The target is a bacterial acyl carrier protein, a small protein of the kind that holds acyl chains during biosynthesis. Its site is a mostly helical surface with a hydrophobic middle and polar edges, and the binder is a nanobody of 122 residues.

Target sequence: MPTEDKLKKIFAEALGIPHGIVDDNLKYAELAEWDSVAHMTLIAAIEEAFDIMMDAEDVIEMSSFVRAKQIVAKYHQ

Starting nanobody: QVQLVESGGGVVQAGGSLRLSCAASGSNFKIFLMAWYRQAPGNVRRLVAAISLVKDMINYEDSVRGRFTISRDNAENTVSLQMNSLKPEDTAIYYCNVFVRNNPRGPLRQSWGQGTQVTVSS

Predicted complex (target, then binder):
Amino acid sequence: MPTEDKLKKIFAEALGIPHGIVDDNLKYAELAEWDSVAHMTLIAAIEEAFDIMMDAEDVIEMSSFVRAKQIVAKYHQ
Amino acid sequence: QVQLVESGGGVVQAGGSLRLSCAASGSNFKIFLMAWYRQAPGNVRRLVAAISLVKDMINYEDSVRGRFTISRDNAENTVSLQMNSLKPEDTAIYYCNVFVRNNPRGPLRQSWGQGTQVTVSS
Repeated sequence: MPTEDKLKKIFAEALGIPHGIVDDNLKYAELAEWDSVAHMTLIAAIEEAFDIMMDAEDVIEMSSFVRAKQIVAKYHQ
Repeated sequence: QVQLVESGGGVVQAGGSLRLSCAASGSNFKIFLMAWYRQAPGNVRRLVAAISLVKDMINYEDSVRGRFTISRDNAENTVSLQMNSLKPEDTAIYYCNVFVRNNPRGPLRQSWGQGTQVTVSS
């Protein structure tokens, strides 16, 4: 499965938002559904789906869909 | 594995206050977020307040904003919920929740307390 499509599905489910609005413009600061609980739900779902373990800095810095793609790529050789 | 111990629930008259506390204990765990949820009879469990330990952010359910305050004790892995101006509608079982790694290389999991009853009488 392409990494981006897999990640879009995870974002939509974890944030409770339509799949179609998950794109490179999606940012934590600009989306009410992306609160602190949703953030941790999202992190946990990504770690499970990609079999990775983000360090604390990556958990903090994952503030957009673009950033999430970059972080997953870092761990997913 | 983290263990959560809740305290501070009870019966109080409308307009009164209660302070709930949840202490996380155990070894080799790291907490990322601490939260309080509540469940009234016949309803689903819903978020009341959360405090992120990684982003220093706090969220409240709209109905408790300005009346409830979530706070963390820096030294103790303890989260508290100060509940002021209590209403009969706040009557529920209140549950402590954490997002945690139970071991430095473990997966991120949610863990739940046993719940503490809050009853607000009119």

Nothing here is measured in a laboratory: the structures are computed, and each effect is judged from the modelled interface. Numbering is sequential along each chain, not by an antibody scheme. Each round makes substitutions in the incumbent, the best nanobody so far, and they carry forward only if the variant replaces it. CDR1, CDR2 and CDR3 are the nanobody's binding loops.

Round 1: What does Phe99Lys + Leu108Phe do in CDR3, where Phe99 rests on target Met40 and Thr41, and Leu108 on target Met40, Ile43 and Ala44?

Prediction: Affinity is predicted to be far lower, and no reliable binding pose emerges. A charge on this hydrophobic surface may be costly, though the larger ring at 108 could also interfere.

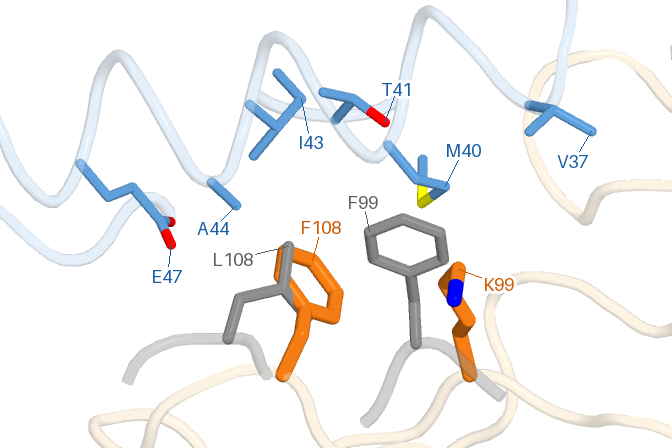
Phe99Lys + Leu108Phe near target Met40, Thr41 and Ile43, with old side chains gray, new ones orange and target residues blue. These views use one predicted model apiece and draw its polar contacts as dashes; the text goes by what most predictions agree on, which may be fewer bonds.

Round 2: How does Leu33Asn + Ala50Val + Met57Leu fare? Leu33 in CDR1 covers target Ser36, Val37 and Met40. In CDR2, Ala50 grazes target Ser36 and Val37, and Met57 lies against target Tyr28.

Prediction: The variant has lower predicted affinity. Asn33 hydrogen-bonds to the backbone of target Ser36 and still touches Met40, Val50 meets target Val37, and Leu57 stays on target Tyr28. Binder Asn59 loses its bond to that same backbone, and binder Lys55 its packing against target Ile60. These losses may outweigh the gains.

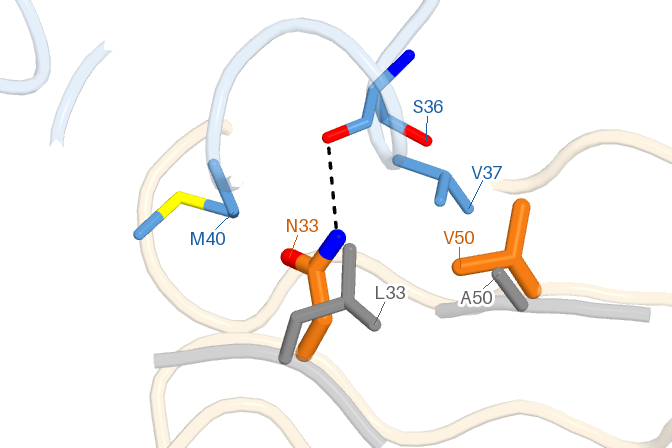
Leu33Asn + Ala50Val beside target Ser36, Val37 and Met40.

Round 3: What about Phe99Ile + Leu108Phe, which again replaces the CDR3 pair covering target Met40 and its neighbours?

Prediction: Predicted affinity is far lower, with no dependable pose. Isoleucine is hydrophobic, so charge cannot explain both this round and round 1. Losing the ring at 99, adding one at 108, or both could be responsible.

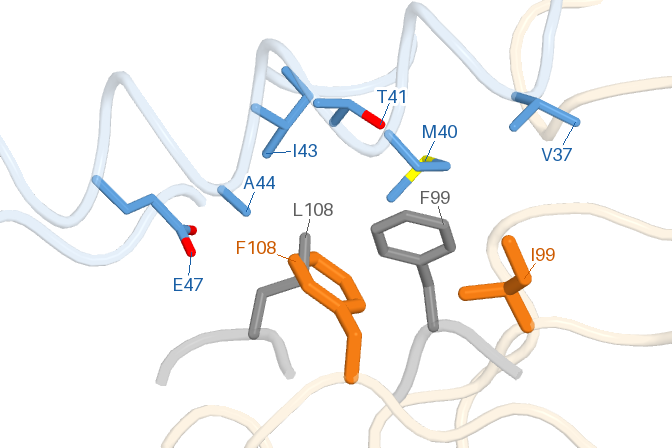
Phe99Ile + Leu108Phe with target Met40, Thr41, Ile43 and Ala44.

Round 4: What follows from Ser52Ala + Arg101Thr? Ser52 in CDR2 brushes target Ser36. Arg101 in CDR3 forms a salt bridge with target Glu47, leans on Met53 and hydrogen-bonds to the Met54 backbone.

Prediction: The nanobody's predicted affinity is much lower, and its placement is uncertain. Threonine is short and uncharged, so losing arginine's interactions is the likelier cause, although neither substitution is tested alone.

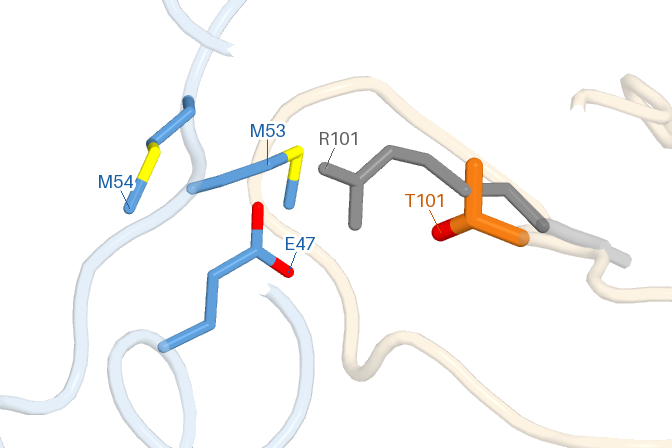
Arg101Thr laid onto the incumbent's pose, with target Glu47, Met53 and Met54.

Round 5: How does CDR2 respond to Lys55Ser + Met57Val? Lys55 touches target His39 and Ile60 and hydrogen-bonds to the latter's backbone, while Met57 rests on target Tyr28.

Prediction: Predicted affinity is about the same, so the incumbent stays. Ser55 only grazes target Ile60, and Val57 target Tyr28 and Ser36. The original contacts seem to contribute little, perhaps because long, flexible side chains are costly to hold still.

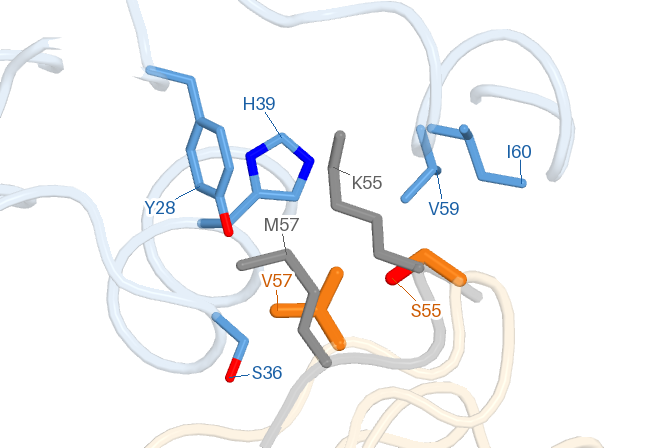
Lys55Ser + Met57Val near target Tyr28, His39 and Ile60.

Round 6: What happens with Val54Tyr + Asn59Tyr in CDR2? Val54 sits against target Ile60, and Asn59 hydrogen-bonds to the side chain and backbone of target Ser36.

Prediction: Far lower predicted affinity results, without a trustworthy pose. The rings may be too bulky here, and tyrosine probably cannot reproduce asparagine's hydrogen bonds.

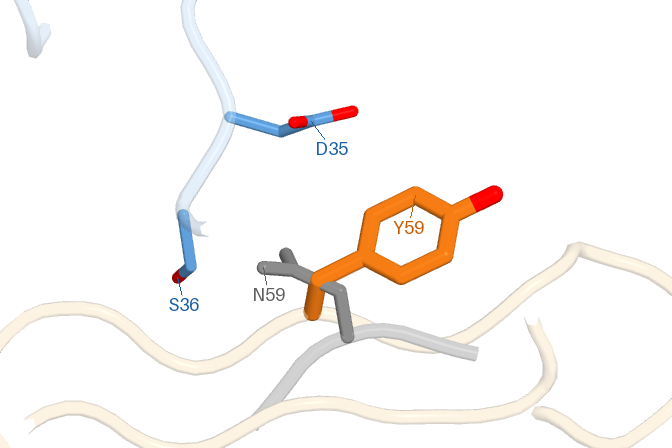
Asn59Tyr beside target Asp35 and Ser36.

Round 7: What is the effect of Leu33Arg + Arg105Tyr? Leu33 covers target Ser36, Val37 and Met40, whereas Arg105 in CDR3 hardly reaches target Met53.

Prediction: Predicted affinity is far lower, and no clear complex forms in the model. A long, charged side chain at 33 plausibly suits the hydrophobic patch poorly, though the tyrosine may share the blame.

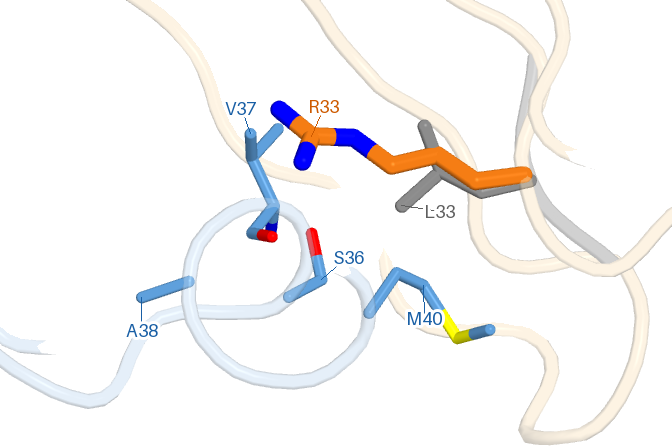
Leu33Arg overlaid on the incumbent's pose, near target Ser36, Val37 and Met40.

Round 8: Where does Leu33Val + Phe99Pro + Gly106Tyr lead? Leu33 and Phe99 both contact target Met40, and Gly106 in CDR3 skims target Met53.

Prediction: It leads to much lower predicted affinity and an unresolved pose. Proline removes an aromatic ring and restricts the backbone, which could disturb CDR3, but its effect cannot be separated from the others.

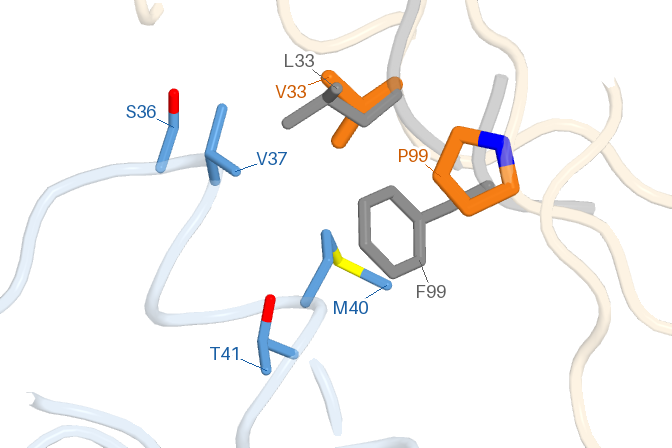
Leu33Val + Phe99Pro placed on the incumbent's pose, with target Val37, Met40 and Thr41.

Round 9: How does Ala50Thr + Asn59His compare, given that Ala50 lightly touches target Ser36 and Val37, and Asn59 hydrogen-bonds to that serine?

Prediction: Its predicted affinity is lower. Thr50 settles against target Val37, but His59 makes no lasting target contact. As in round 6, losing asparagine's hydrogen bonds is a plausible cost.

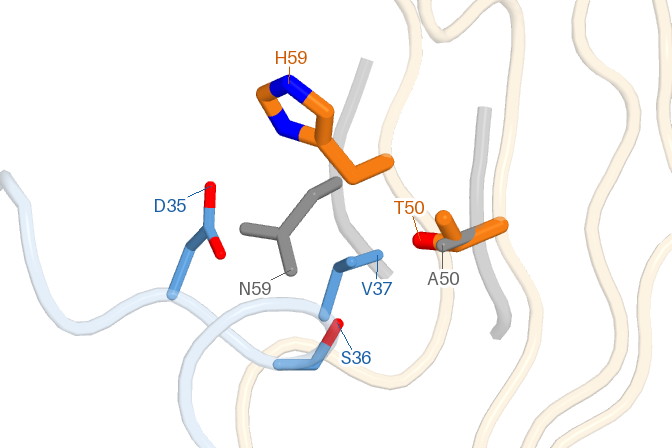
Ala50Thr + Asn59His near target Asp35, Ser36 and Val37.

Round 10: What comes of Val54Ile + Gly106Ala, where Val54 lies on target Ile60 and Gly106 just reaches target Met53?

Prediction: Predicted affinity is higher, and this variant becomes the incumbent. Ile54 still lies on target Ile60, and Ala106 only brushes target Met53, so the contacts do not explain the gain. Snugger packing or a stiffer CDR3 might.

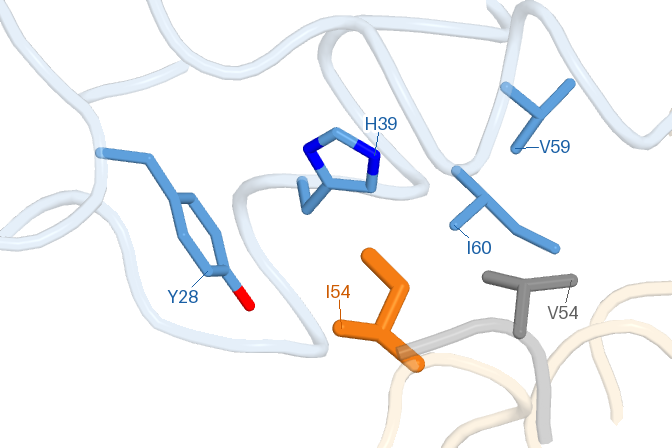
Val54Ile near target Val59 and Ile60, with the old binder laid onto the new pose.

Round 11: What does Leu33Val + Leu108Val change? Leu33 spans target Ser36, Val37 and Met40, and Leu108 spans target Met40, Ile43 and Ala44.

Prediction: Affinity is predicted to be lower. Val33 no longer packs against target Val37, nor Val108 against target Ile43. Binder Phe99 picks up target Val37, but leucine's extra reach appears useful at one or both positions.

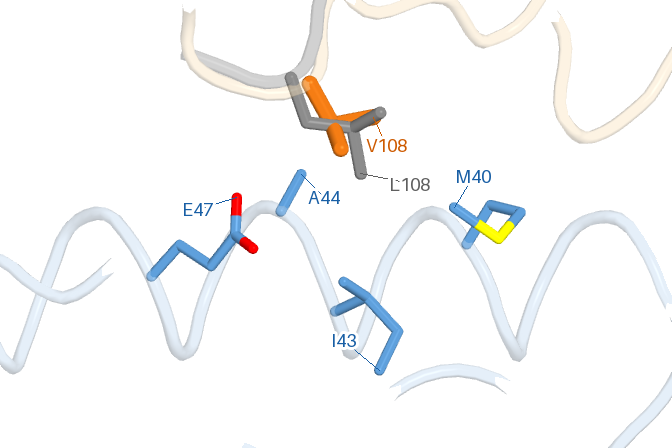
Leu108Val with target Met40, Ile43 and Ala44.

Round 12: What about Phe32Asp + Ile54Leu + Met57Glu? Phe32 in CDR1 presses on target Met40 and Val59, Ile54 on target Ile60, and Met57 on target Tyr28.

Prediction: Predicted affinity is far lower, and the pose changes. Asp32 only grazes target Ala56, Leu54 has no stable contact, and binder Glu57 lands near the target's own Glu57, a like charge. Losing the ring's packing may unseat the nanobody, and the repulsion may be specific to this altered pose.

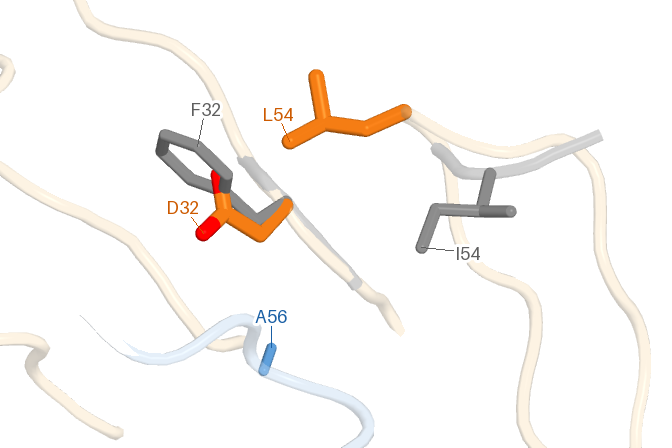
Phe32Asp + Ile54Leu near target Ala56, with the old binder superimposed on the new pose.

Round 13: How does Phe32Trp + Ala50Gly + Phe99Lys turn out? Both phenylalanines touch target Met40, while Ala50 skims target Ser36 and Val37.

Prediction: The outcome is far lower predicted affinity, with no reliable pose. Every variant lacking Phe99 fares this badly, suggesting that its ring matters, though it is never replaced alone.

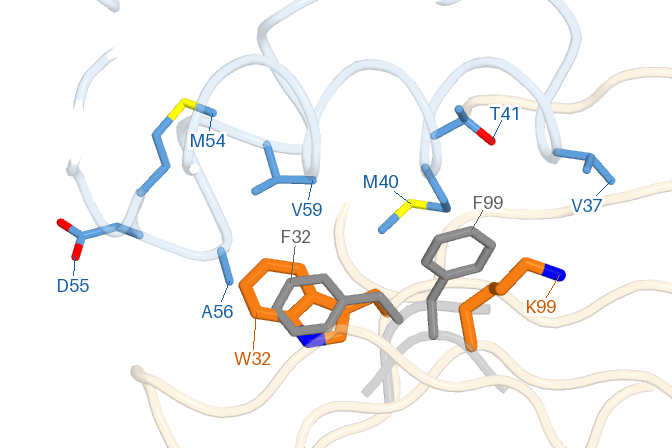
Phe32Trp + Phe99Lys around target Met40, Thr41 and Val59.

Round 14: What does Lys55Leu + Val100Ala do, when neither Lys55 in CDR2 nor Val100 in CDR3 holds a steady target contact in the incumbent?

Prediction: Higher predicted affinity makes this the new incumbent. Leu55 nestles against target Ser36, His39, Met40 and Ile60, while Ala100 stays unengaged. The backbone of binder Leu108 gains a hydrogen bond to target Glu47, though binder Asn59 loses its bond to the target Ser36 backbone. Leucine probably fills a largely hydrophobic spot that lysine and serine use poorly, but Ala100 could help indirectly.

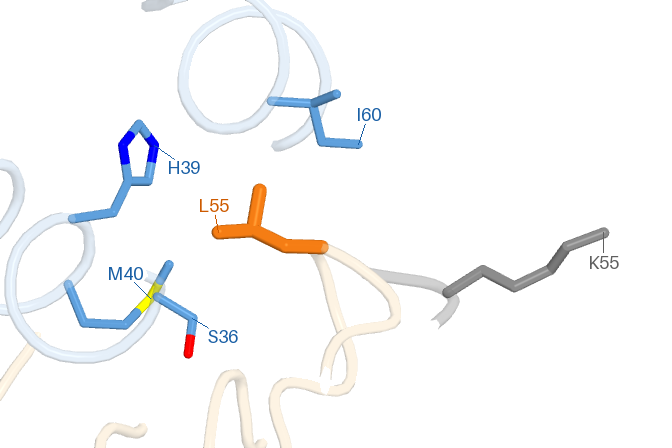
Lys55Leu among target Ser36, His39, Met40 and Ile60, with the old binder laid onto the new pose.

Round 15: What follows from Leu53Ile + Pro107Arg? Leu53 in CDR2 has no lasting target contact, and Pro107 in CDR3 brushes target Glu47.

Prediction: Predicted affinity is higher, and both substitutions carry forward. Arg107 lies along target Glu47 and Glu48 and forms salt bridges with Glu48 and Asp51. Binder Ile53 gains no contact, so matching this acidic edge with a positive charge is the likelier explanation.

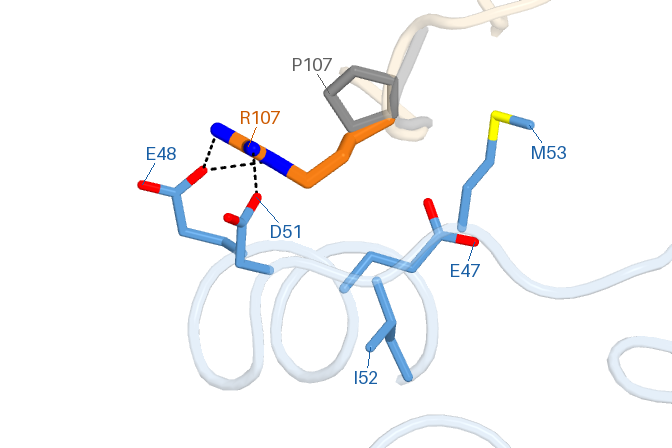
Pro107Arg beside target Glu47, Glu48 and Asp51.

Round 16: How does Phe32Val + Ala106Leu fare, with Phe32 resting on target Met40 and Val59, and Ala106 grazing target Met53?

Prediction: This variant's predicted affinity is far lower. Val32 scarcely reaches target Met40, Leu106 remains marginal, and binder Arg101 stops packing against target Met53. Hydrophobic character alone seems insufficient at 32, where the ring's size and shape probably count.

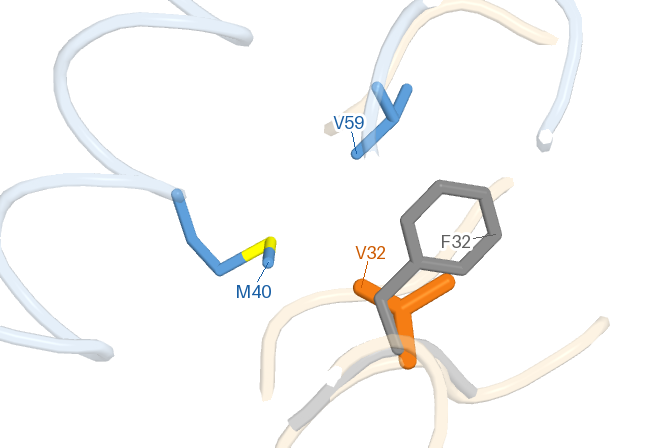
Phe32Val with target Met40 and Val59.

Round 17: What happens with Phe29Ile + Met57Glu + Asn102Pro? Met57 now rests on target Ser36, while Phe29 in CDR1 and Asn102 in CDR3 make no consistent target contact.

Prediction: Affinity is predicted to be higher, and the variant takes over as incumbent. Glu57 hydrogen-bonds to and packs against target Tyr28, which binder Leu55 now also touches. That bond may help, as may loop stiffening by proline. Met57Glu also appears in round 12, so its effect probably depends on the surrounding residues and pose.

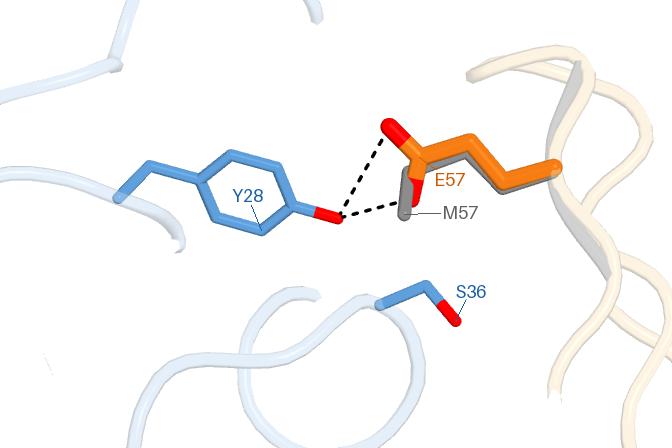
Met57Glu near target Tyr28 and Ser36.

The round 17 variant is the best design overall, with a confidently modelled interface and far higher predicted affinity than the start. It carries Phe29Ile + Leu53Ile + Val54Ile + Lys55Leu + Met57Glu + Val100Ala + Asn102Pro + Gly106Ala + Pro107Arg.

Final nanobody: QVQLVESGGGVVQAGGSLRLSCAASGSNIKIFLMAWYRQAPGNVRRLVAAISIILDEINYEDSVRGRFTISRDNAENTVSLQMNSLKPEDTAIYYCNVFARPNPRARLRQSWGQGTQVTVSS

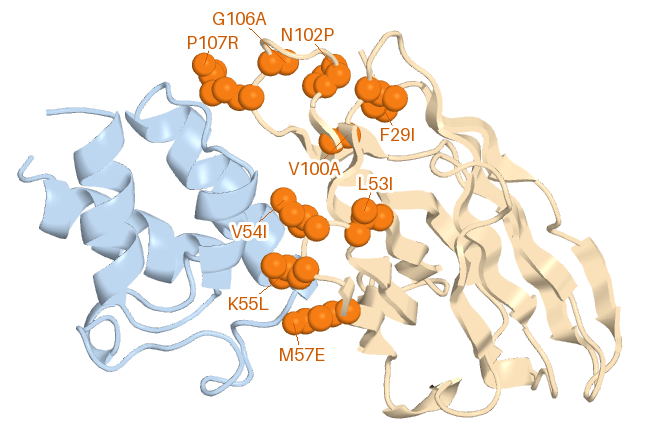
The whole final complex, with the target pale blue, the binder pale orange and side chains that differ from the start as orange spheres.

What does this target want from a binder?

The predictions favor hydrophobic cover over target Val37, Met40, Ile43, Val59 and Ile60. The binder supplies it with phenylalanines at 32 and 99, leucines at 33, 55 and 108, isoleucine at 54, and framework Leu47, which is never varied. Around the rim, they favor binder arginines at 101 and 107 facing target Glu47, Glu48 and Asp51, asparagine at 59 bonding to target Ser36, and possibly glutamate at 57 bonding to target Tyr28.

They disfavor charged or shorter side chains at binder positions 32, 33 and 99, valine or phenylalanine at 108, rings at 54 and 59, and the loss of Arg101. Because substitutions always come in groups, each preference remains an inference about its position.